The target is a translational machinery protein from Massilia eurypsychrophila: MSFNNAVVWIDHTKAQVIHFNADAADSESMKTHSTHPHPHQRHGDTHANEDDNTRFFDDIAAALTDAQQILVVGPAQEKTVFVSHLTATMPALAEKIKAVETVDHPSNGELLAHARKYFVSAGGLR

The starting nanobody, numbered sequentially rather than by an antibody scheme: QVQLVESGGGLVQAGGSLRLSCAASGFTHERVPMAWYRQAPGKEREWVAAIDMNLSDTKYADSVKGRFTISRDNAKNTVYLQMNSLKPEDTAVYYCYVLGQRQYWGQGTQVTVSA

Folding the sequences together gives this model.
């Protein structure tokens, strides 16, 4: 079964990826590899966090390589950091990202419904 | 209404410099990724540089590293591309790009580098 559309929801600790078309969907989850997971870490070792974030982002990118159009969502800054990372490391894949939107903690069903609605309104669900 | 306006293109001799600007409007409350792309005649559009608005993190294509610098003025919603040590291979239409609720492209500004 071939899925041309994907949505990824991403926050500080995890990502949810759903591949879908009008009729079917398949989902998977990824977790951060970070050893420093507290959200109010104010200073210090941003370079160590960048290495952990890079591996996490690369795992997400690998899950998206077959998608033809991608919606990236999340509650906080990780969605824009992920898009910037992908733009630099896999620019052909990054060009398939059609939007980045703020979405707070959806269920899988809510995420899929949101993504389907987005692509219907944005120029076609494939 | 979202609008991206590029400026700063022109004709320059090899080894010279240009600074491109992209003024963005309609994104007053949104922290979105911004980037520069370019397209030479008969070639596919290629990514050049990107900046993460929140972290001021910058990334560059290998072909421009060390010669081009992307920067951003968040108060003016403007992104800049400083292009130094220009080569004829840098000749292209340069596009400002913003990813928000859709992909937004500027109109493009021509950069021509003569030998």
């Amino acid at each position: 079964m071939s899925f041309n559309n994907a949505v990824v929801w991403i926050d500080h600790t995890k990502a949810q990826v759903i591949h879908f078309n009008a009729d079917a969907a398949d989902s998977e989850s990824m977790k951060t590899h970070s050893t420093h997971p507290h959200p109010h870490q104010r200073h210090g070792d941003t370079h160590a966090n960048e290495d952990d974030n890079t591996r996490f982002f690369d795992d997400i990118a690998a899950a998206l390589t077959d998608a033809q159009q991608i919606l990236v969502v999340g509650p906080a800054q990780e969605k824009t950091v992920f898009v910037s990372h992908l733009t630099a490391t896999m620019p052909a894949l990054a060009e398939k990202i059609k939007a980045v939107e703020t979405v707070d903690h959806p269920s899988n069903g809510e995420l899929l419904a949101h993504a389907r609605k987005y692509f219907v309104s944005a120029g076609g669900l494939r | 209404q979202v609008q991206l306006v590029e400026s700063g293109g022109g004709l320059v001799q090899a080894g010279g410099s240009l600074r491109l600007s992209c003024a963005a409007s309609g994104f007053t409350h949104e922290r979105v990724p911004m980037a520069w792309y370019r397209q030479a005649p008969g070639k596919e559009r290629e990514w050049v540089a990107a900046i993460d608005m929140n972290l001021s993190d910058t990334k560059y294509a290998d072909s421009v590293k060390g010669r081009f610098t992307i920067s951003r003025d968040n108060a003016k919603n403007t992104v800049y591309l400083q292009m130094n040590s220009l080569k004829p291979e840098d000749t292209a239409v340069y596009y400002c790009y913003v990813l928000g609720q859709r992909q937004y492209w500027g109109q493009g500004t021509q950069v021509t580098v003569s030998a």

All structures and outcomes here are computed predictions, and none has been tested at the bench.

## Variant 1: positions 52 and 101

In the p.Asp52Val/p.Gln101Asn variant, predicted binding is stronger than in the starting design. In CDR2, Asp52 only grazes the target helix, whereas valine rests against target Thr80 and Ser84, which may suit an uncharged neighbour better. In CDR3, Asn101 keeps the backbone hydrogen bond to target Tyr118, and framework Arg45 gains a salt bridge to target Glu95. Both swaps enter the running best.

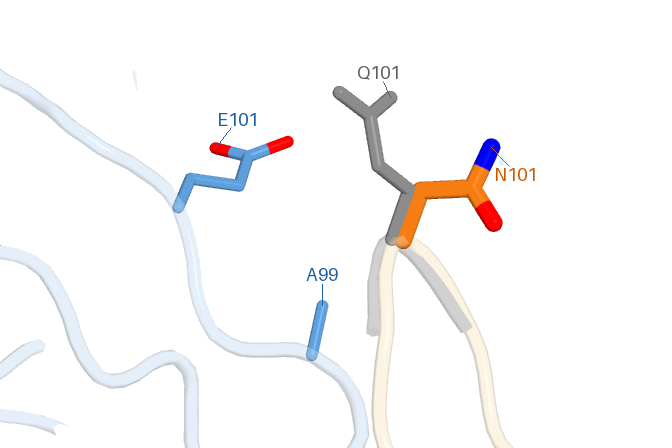
The p.Gln101Asn swap, with the old side chain gray, the new one orange, and target Ala99 and Glu101 blue. Dashes in these pictures mark polar contacts in a single prediction; the description keeps to bonds found in a majority of the models.

## Variant 2: positions 29 and 32

Next to the running best, the p.His29Met/p.Val32Ile variant is predicted to bind worse. Neither CDR1 position has a lasting contact with the target before or after, so the contacts do not explain the loss. Both swaps are dropped.

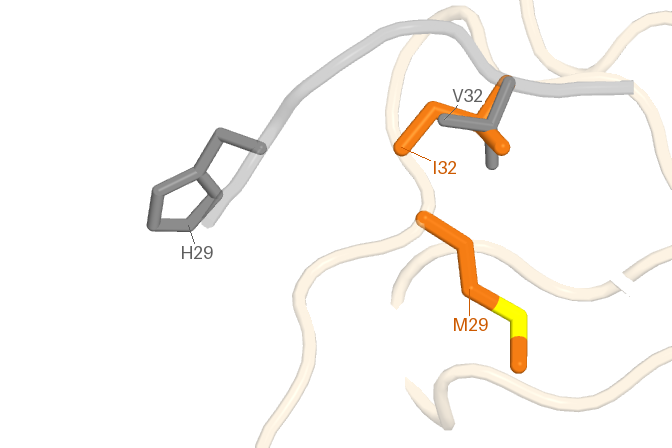
The p.His29Met/p.Val32Ile swaps, with the old binder overlaid on the new pose and no target residue near enough to draw.

## Variant 3: positions 33 and 99

Due to p.Pro33Ile/p.Leu99Gly, the modelled interaction is severely undermined. In the running best, Pro33 lies against target Thr80 and Val83, while Leu99 in CDR3 covers target Val83 and the stretch from Ile97 to Val100. The variant cannot be placed reliably and is discarded. Glycine plausibly leaves that largely hydrophobic patch bare, though the other swap may contribute.

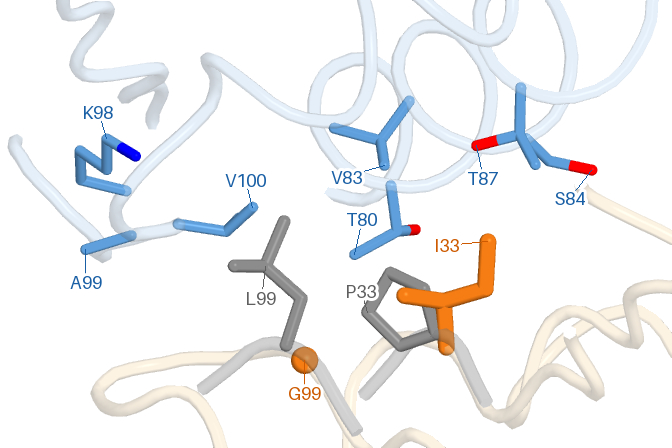
The p.Pro33Ile/p.Leu99Gly swaps overlaid on the earlier pose, near target Thr80, Val83 and Val100.

## Variant 4: positions 57 and 100

For p.Asp57Glu/p.Gly100Thr, the computed call is far worse. Beforehand, Asp57 in CDR2 brushes target Ser84, and Gly100 in CDR3 forms a backbone-to-backbone hydrogen bond with Val100 in a target strand. Afterwards there is no dependable pose to show which swap does the damage. Neither is kept.

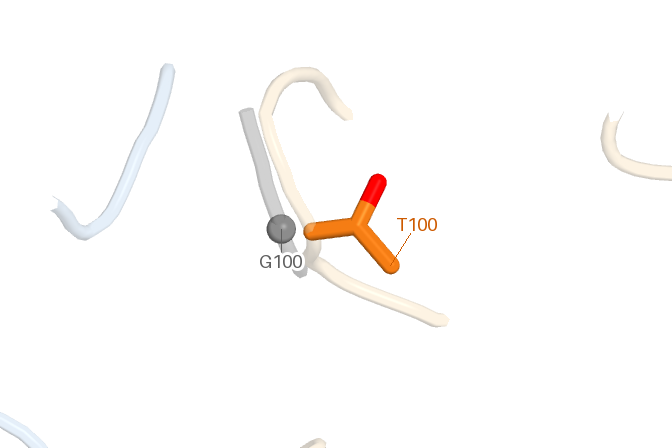
The p.Gly100Thr swap, with no target residue close enough to show.

## Variant 5: positions 33 and 54

The p.Pro33Val/p.Asn54Leu variant is worth a look, because it improves predicted binding. Val33 touches the target less than proline did, and position 54 makes no stable contact either way. The gains lie next door: binder Val32 meets target Val100, and binder Leu55 meets target Thr80 and Val81, although Leu99 loses target Val83. The swaps may let CDR1 and CDR2 settle differently. Both carry forward.

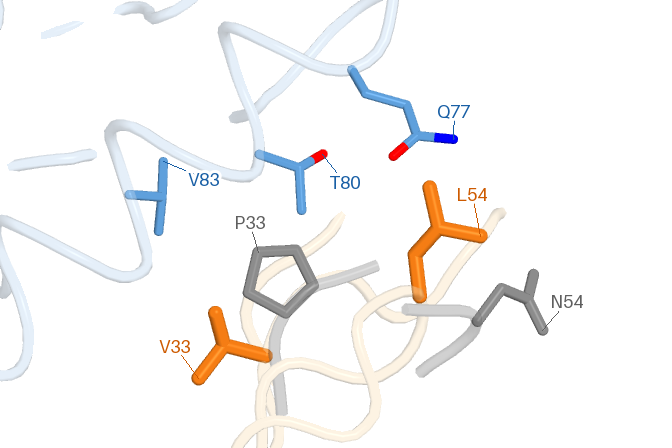
The p.Pro33Val/p.Asn54Leu swaps with target Gln77, Thr80 and Val83.

## Variant 6: positions 32, 54, 59 and 100

With p.Val32Phe/p.Leu54Asp/p.Lys59Glu/p.Gly100Lys in place, the binder is expected to fall far short of the running best. Phe32 loses valine's contact with target Val100, binder residues 52 and 59 stop packing against target Ser84, and Leu55 leaves target Thr80 and Val81. Lys100 preserves the backbone bond. New contacts from binder Arg31 and Val33 apparently cannot offset the lost packing, and the set is dropped.

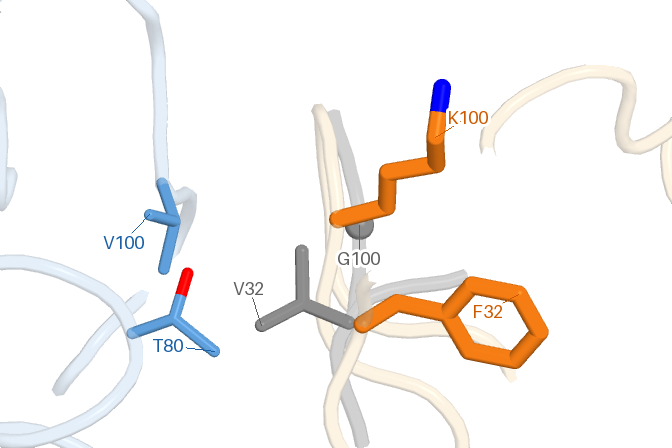
The p.Val32Phe/p.Gly100Lys swaps with target Thr80 and Val100.

## Variant 7: positions 32 and 102

In the p.Val32Ile/p.Arg102Thr variant, predicted binding is weaker than in the running best. Ile32 still meets target Val100, and Thr102, like arginine, only skims target Lys98, Ala99 and Tyr118, so the contacts offer no explanation. Isoleucine at 32 has now appeared in two weaker variants, though never alone. Neither swap stays.

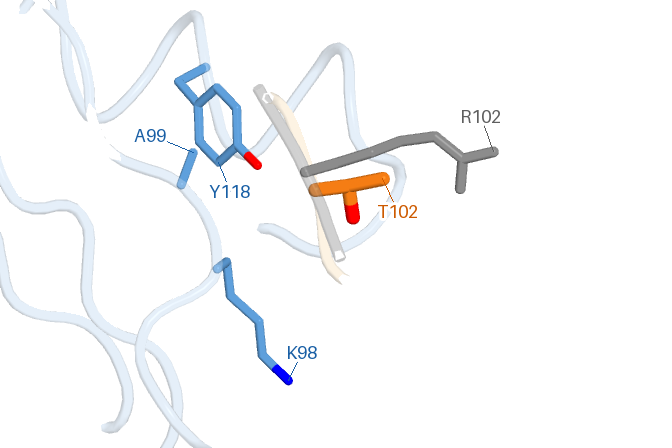
The p.Arg102Thr swap beside target Lys98, Ala99 and Tyr118.

## Variant 8: positions 99 and 101

Next to the running best, the p.Leu99Met/p.Asn101Ser variant is predicted to bind far worse. Leu99 had rested on target Ile97 and Val100, and Asn101 had bonded to target Tyr118, but now no convincing pose emerges. Methionine is also hydrophobic, so shape may matter at 99, although serine could be responsible instead. The running best stands.

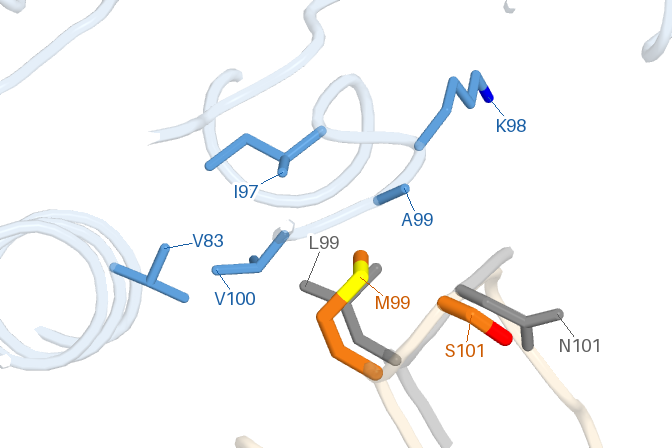
The p.Leu99Met/p.Asn101Ser swaps with target Val83 and Ile97 through Val100.

## Variant 9: positions 32, 54, 59 and 99

Due to p.Val32Tyr/p.Leu54Thr/p.Lys59Trp/p.Leu99Phe, the computed interaction is greatly weakened. Three packing residues become aromatic: Val32 by target Val100, Lys59 by target Ser84 and Ala88, and Leu99 by target Ile97 and Val100. The rings may crowd these sites, but without a reliable pose that remains a guess. All four swaps are discarded.

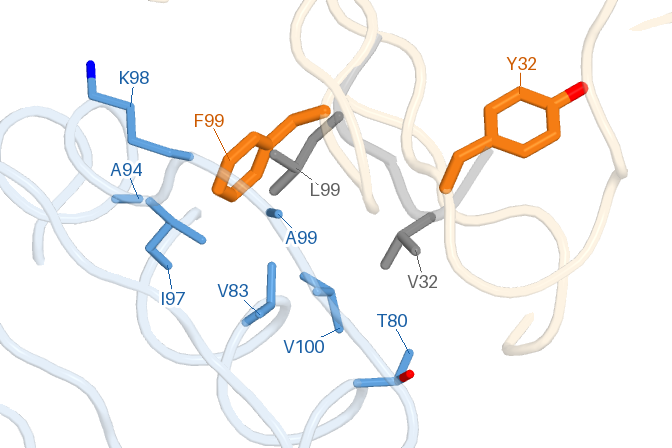
The p.Val32Tyr/p.Leu99Phe swaps overlaid on the earlier pose, near target Thr80, Val83, Ile97 and Val100.

## Variant 10: positions 32, 50, 57 and 103

For p.Val32Phe/p.Ala50Tyr/p.Asp57Asn/p.Gln103Leu, the predicted call is far worse. In the running best, Gln103 in CDR3 hydrogen-bonds to the backbone of target Glu95, Ile97 and Lys98, and Asp57 bonds to target Ser84. Leucine's side chain cannot form hydrogen bonds, which may help explain why the variant has no settled pose, though the other three swaps cloud the picture. None is retained.

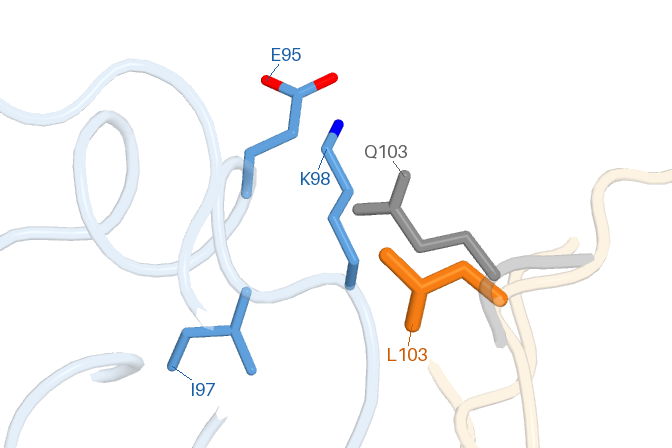
The p.Gln103Leu swap overlaid on the earlier pose, with target Glu95, Ile97 and Lys98.

## Variant 11: positions 54 and 55

The p.Leu54Gln/p.Leu55Trp variant deserves a look, because it improves modelled binding. Trp55 keeps leucine's contacts with target Thr80 and Val81 and adds target Gln77, while Gln54 only grazes target Thr80. Binder Val32 also gains target Thr80. The broad indole ring may cover enough helix to outweigh two losses at target Ser84: packing from Val52 and the hydrogen bond from Asp57. This becomes the running best.

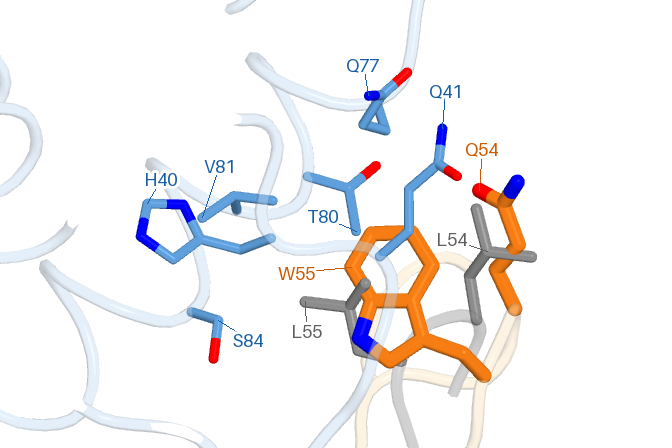
The p.Leu54Gln/p.Leu55Trp swaps with target residues including Gln77, Thr80 and Val81.

## Variant 12: positions 97, 99, 100 and 102

With p.Tyr97Ala/p.Leu99Asn/p.Gly100Asp/p.Arg102Asp in place, the binder is predicted to underperform the running best badly. Binder Tyr97 and Arg102 had made only glancing contacts, but Leu99 had covered target Ile97, Ala99 and Val100, beside Gly100's backbone bond. Polar and acidic groups are costly to bury, which could explain the lack of a credible pose. The set is rejected.

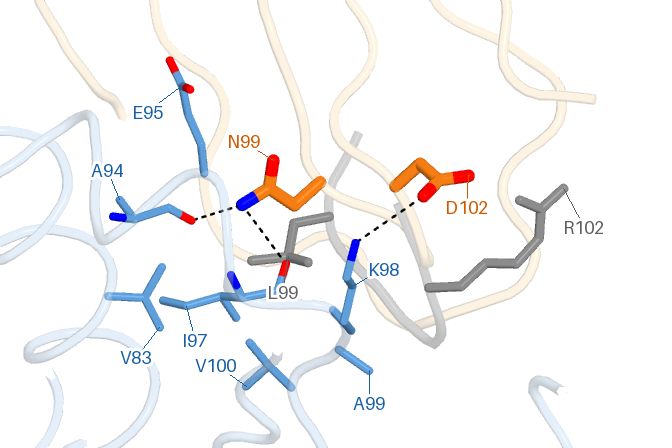
The p.Leu99Asn/p.Arg102Asp swaps with target residues including Val83 and Ile97 through Val100.

## Variant 13: positions 33, 59, 99 and 101

In the p.Val33Tyr/p.Lys59His/p.Leu99Glu/p.Asn101Val variant, predicted binding is far weaker than in the running best. Glutamate brings a charge to Leu99's hydrophobic site, and tyrosine adds bulk where Val33 brushed target Val83. Either could be disruptive, as could the other swaps, but the pose is too uncertain to tell. Nothing carries forward.

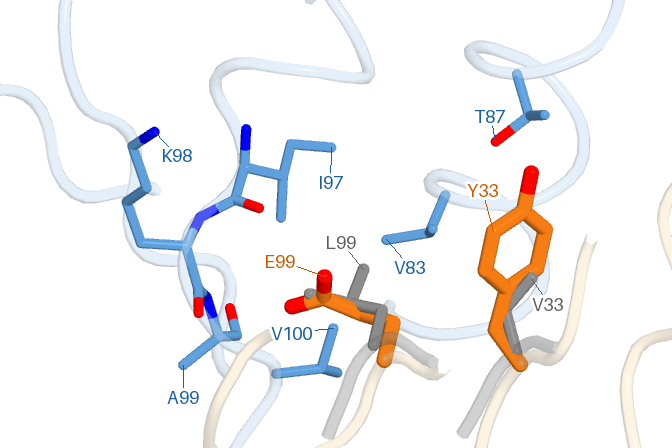
The p.Val33Tyr/p.Leu99Glu swaps overlaid on the earlier pose, near target Val83, Thr87 and Ile97.

## Variant 14: positions 50, 99, 100 and 102

Next to the running best, the p.Ala50His/p.Leu99Ile/p.Gly100Met/p.Arg102Glu variant is predicted to bind better. Where Ala50 in CDR2 hardly reached target Thr87, histidine lies against it and target Ser84, hydrogen-bonding to the serine. Ile99 stays branched and hydrophobic, contacting target Ile97, Lys98 and Ala99. Met100 keeps the backbone bond to target Val100, so glycine is not required there. Glu102 remains peripheral, and binder Lys59 gains a salt bridge to target Glu50. No swap can be credited alone, and all four join the running best.

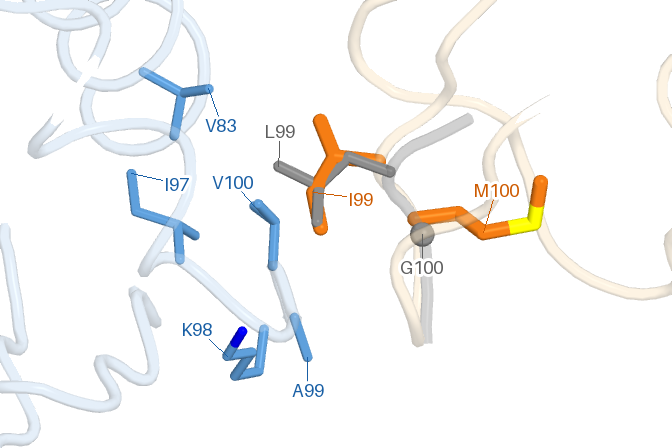
The p.Leu99Ile/p.Gly100Met swaps with target Val83 and Ile97 through Val100.

## Variant 15: positions 101 and 103

Due to p.Asn101Met/p.Gln103Glu, the predicted interaction is heavily undermined. Met101 trades the bond to target Tyr118 for packing against target Glu101, Glu103 retains none of glutamine's contacts, and binder Lys59 loses its salt bridge. Glutamate resembles glutamine in shape but lacks the amide that donates hydrogen bonds to backbone carbonyls, a likely part of the loss. Both swaps are dropped.

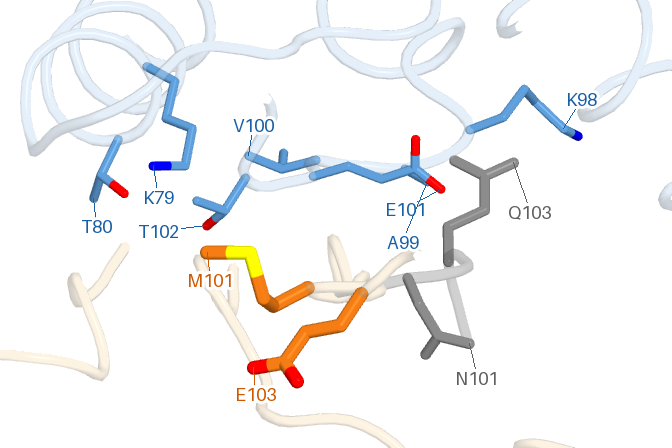
The p.Asn101Met/p.Gln103Glu swaps with target residues including Lys98 through Thr102.

## Variant 16: positions 50, 54, 59 and 99

For p.His50Ser/p.Gln54Asn/p.Lys59Asn/p.Ile99Thr, the computed call is far worse. No trustworthy pose remains, so the reasons are inferred. Serine may be too short to span target Ser84 and Thr87, Asn59 cannot form the salt bridge to target Glu50, and threonine offers target Ile97 less hydrophobic surface. The running best is unchanged.

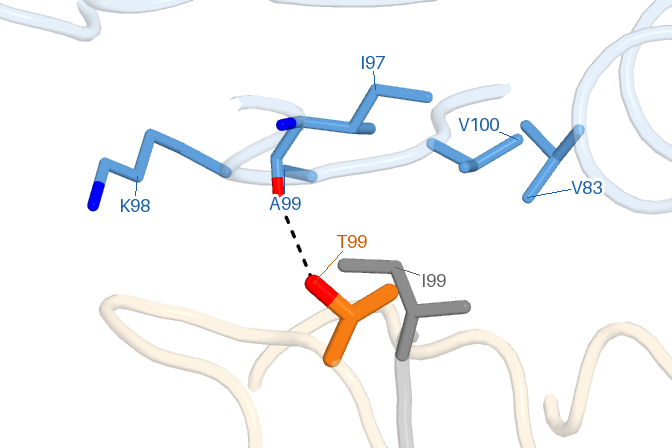
The p.Ile99Thr swap with target Val83 and Ile97 through Val100.

## Variant 17: positions 52 and 102

The p.Val52Tyr/p.Glu102Lys variant is worth a look, because it impairs predicted binding. Tyr52 replaces valine's faint contacts with packing against target Thr80 and Val81, while Lys102 stays peripheral. Binder Val33 and Ile99 gain contacts too, but Val32 loses target Thr80 and Val100, and Trp55 loses target Thr80. Tyrosine may be gaining ground at its neighbours' expense. Neither swap is kept.

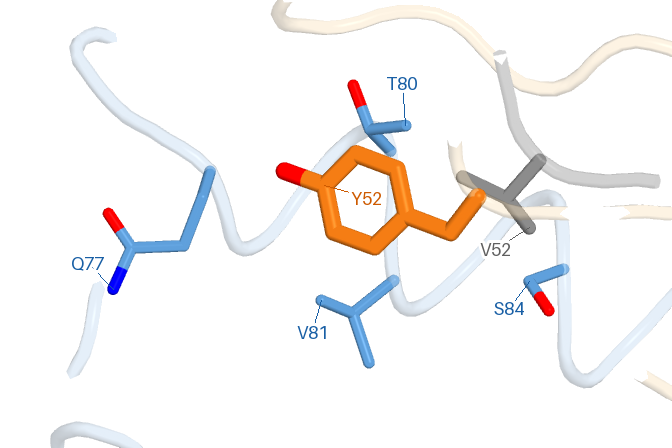
The p.Val52Tyr swap with target Gln77, Thr80, Val81 and Ser84.

## What the predictions favor

The overall best is variant 14, predicted to bind far better than the start. It carries p.Pro33Val/p.Ala50His/p.Asp52Val/p.Asn54Gln/p.Leu55Trp/p.Leu99Ile/p.Gly100Met/p.Gln101Asn/p.Arg102Glu.

Its sequence is: QVQLVESGGGLVQAGGSLRLSCAASGFTHERVVMAWYRQAPGKEREWVAHIVMQWSDTKYADSVKGRFTISRDNAKNTVYLQMNSLKPEDTAVYYCYVIMNEQYWGQGTQVTVSA

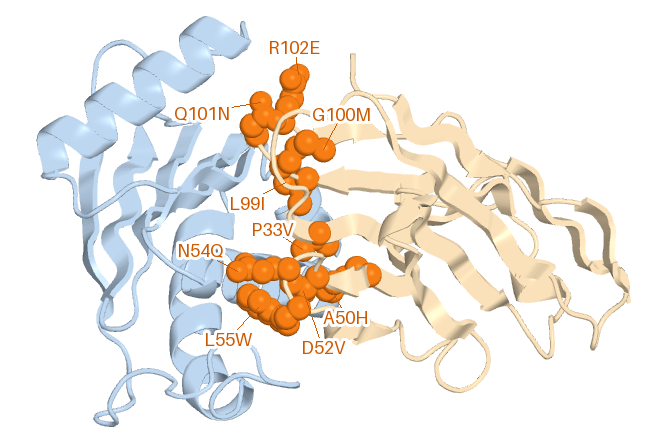
The final complex, with the target pale blue, the binder pale orange, and side chains that differ from the start as orange spheres.

Because every swap came with others, preferences at single positions are inferences. Along target residues 95 to 100, the predictions favor a CDR3 with leucine or isoleucine at 99 and glutamine's hydrogen-bonding amide at 103. Binder positions 100 and 101 add backbone hydrogen bonds with target Val100 and Tyr118, with glycine or methionine at the first and glutamine or asparagine at the second. Framework Tyr37, Arg45 and Trp105 gather around target Glu95.

Along the target helix from Gln77 to Ala88, they favor a broad aromatic at binder position 55, a side chain that both packs and hydrogen-bonds at 50, and compact valines at 32 and 52, supported by framework Trp47. A positive charge at binder position 59 pairs with target Glu50.

The predictions argue against glycine, polar or charged residues, methionine or phenylalanine at binder position 99, against leucine or glutamate at 103, and against extra bulk at 32 or 52.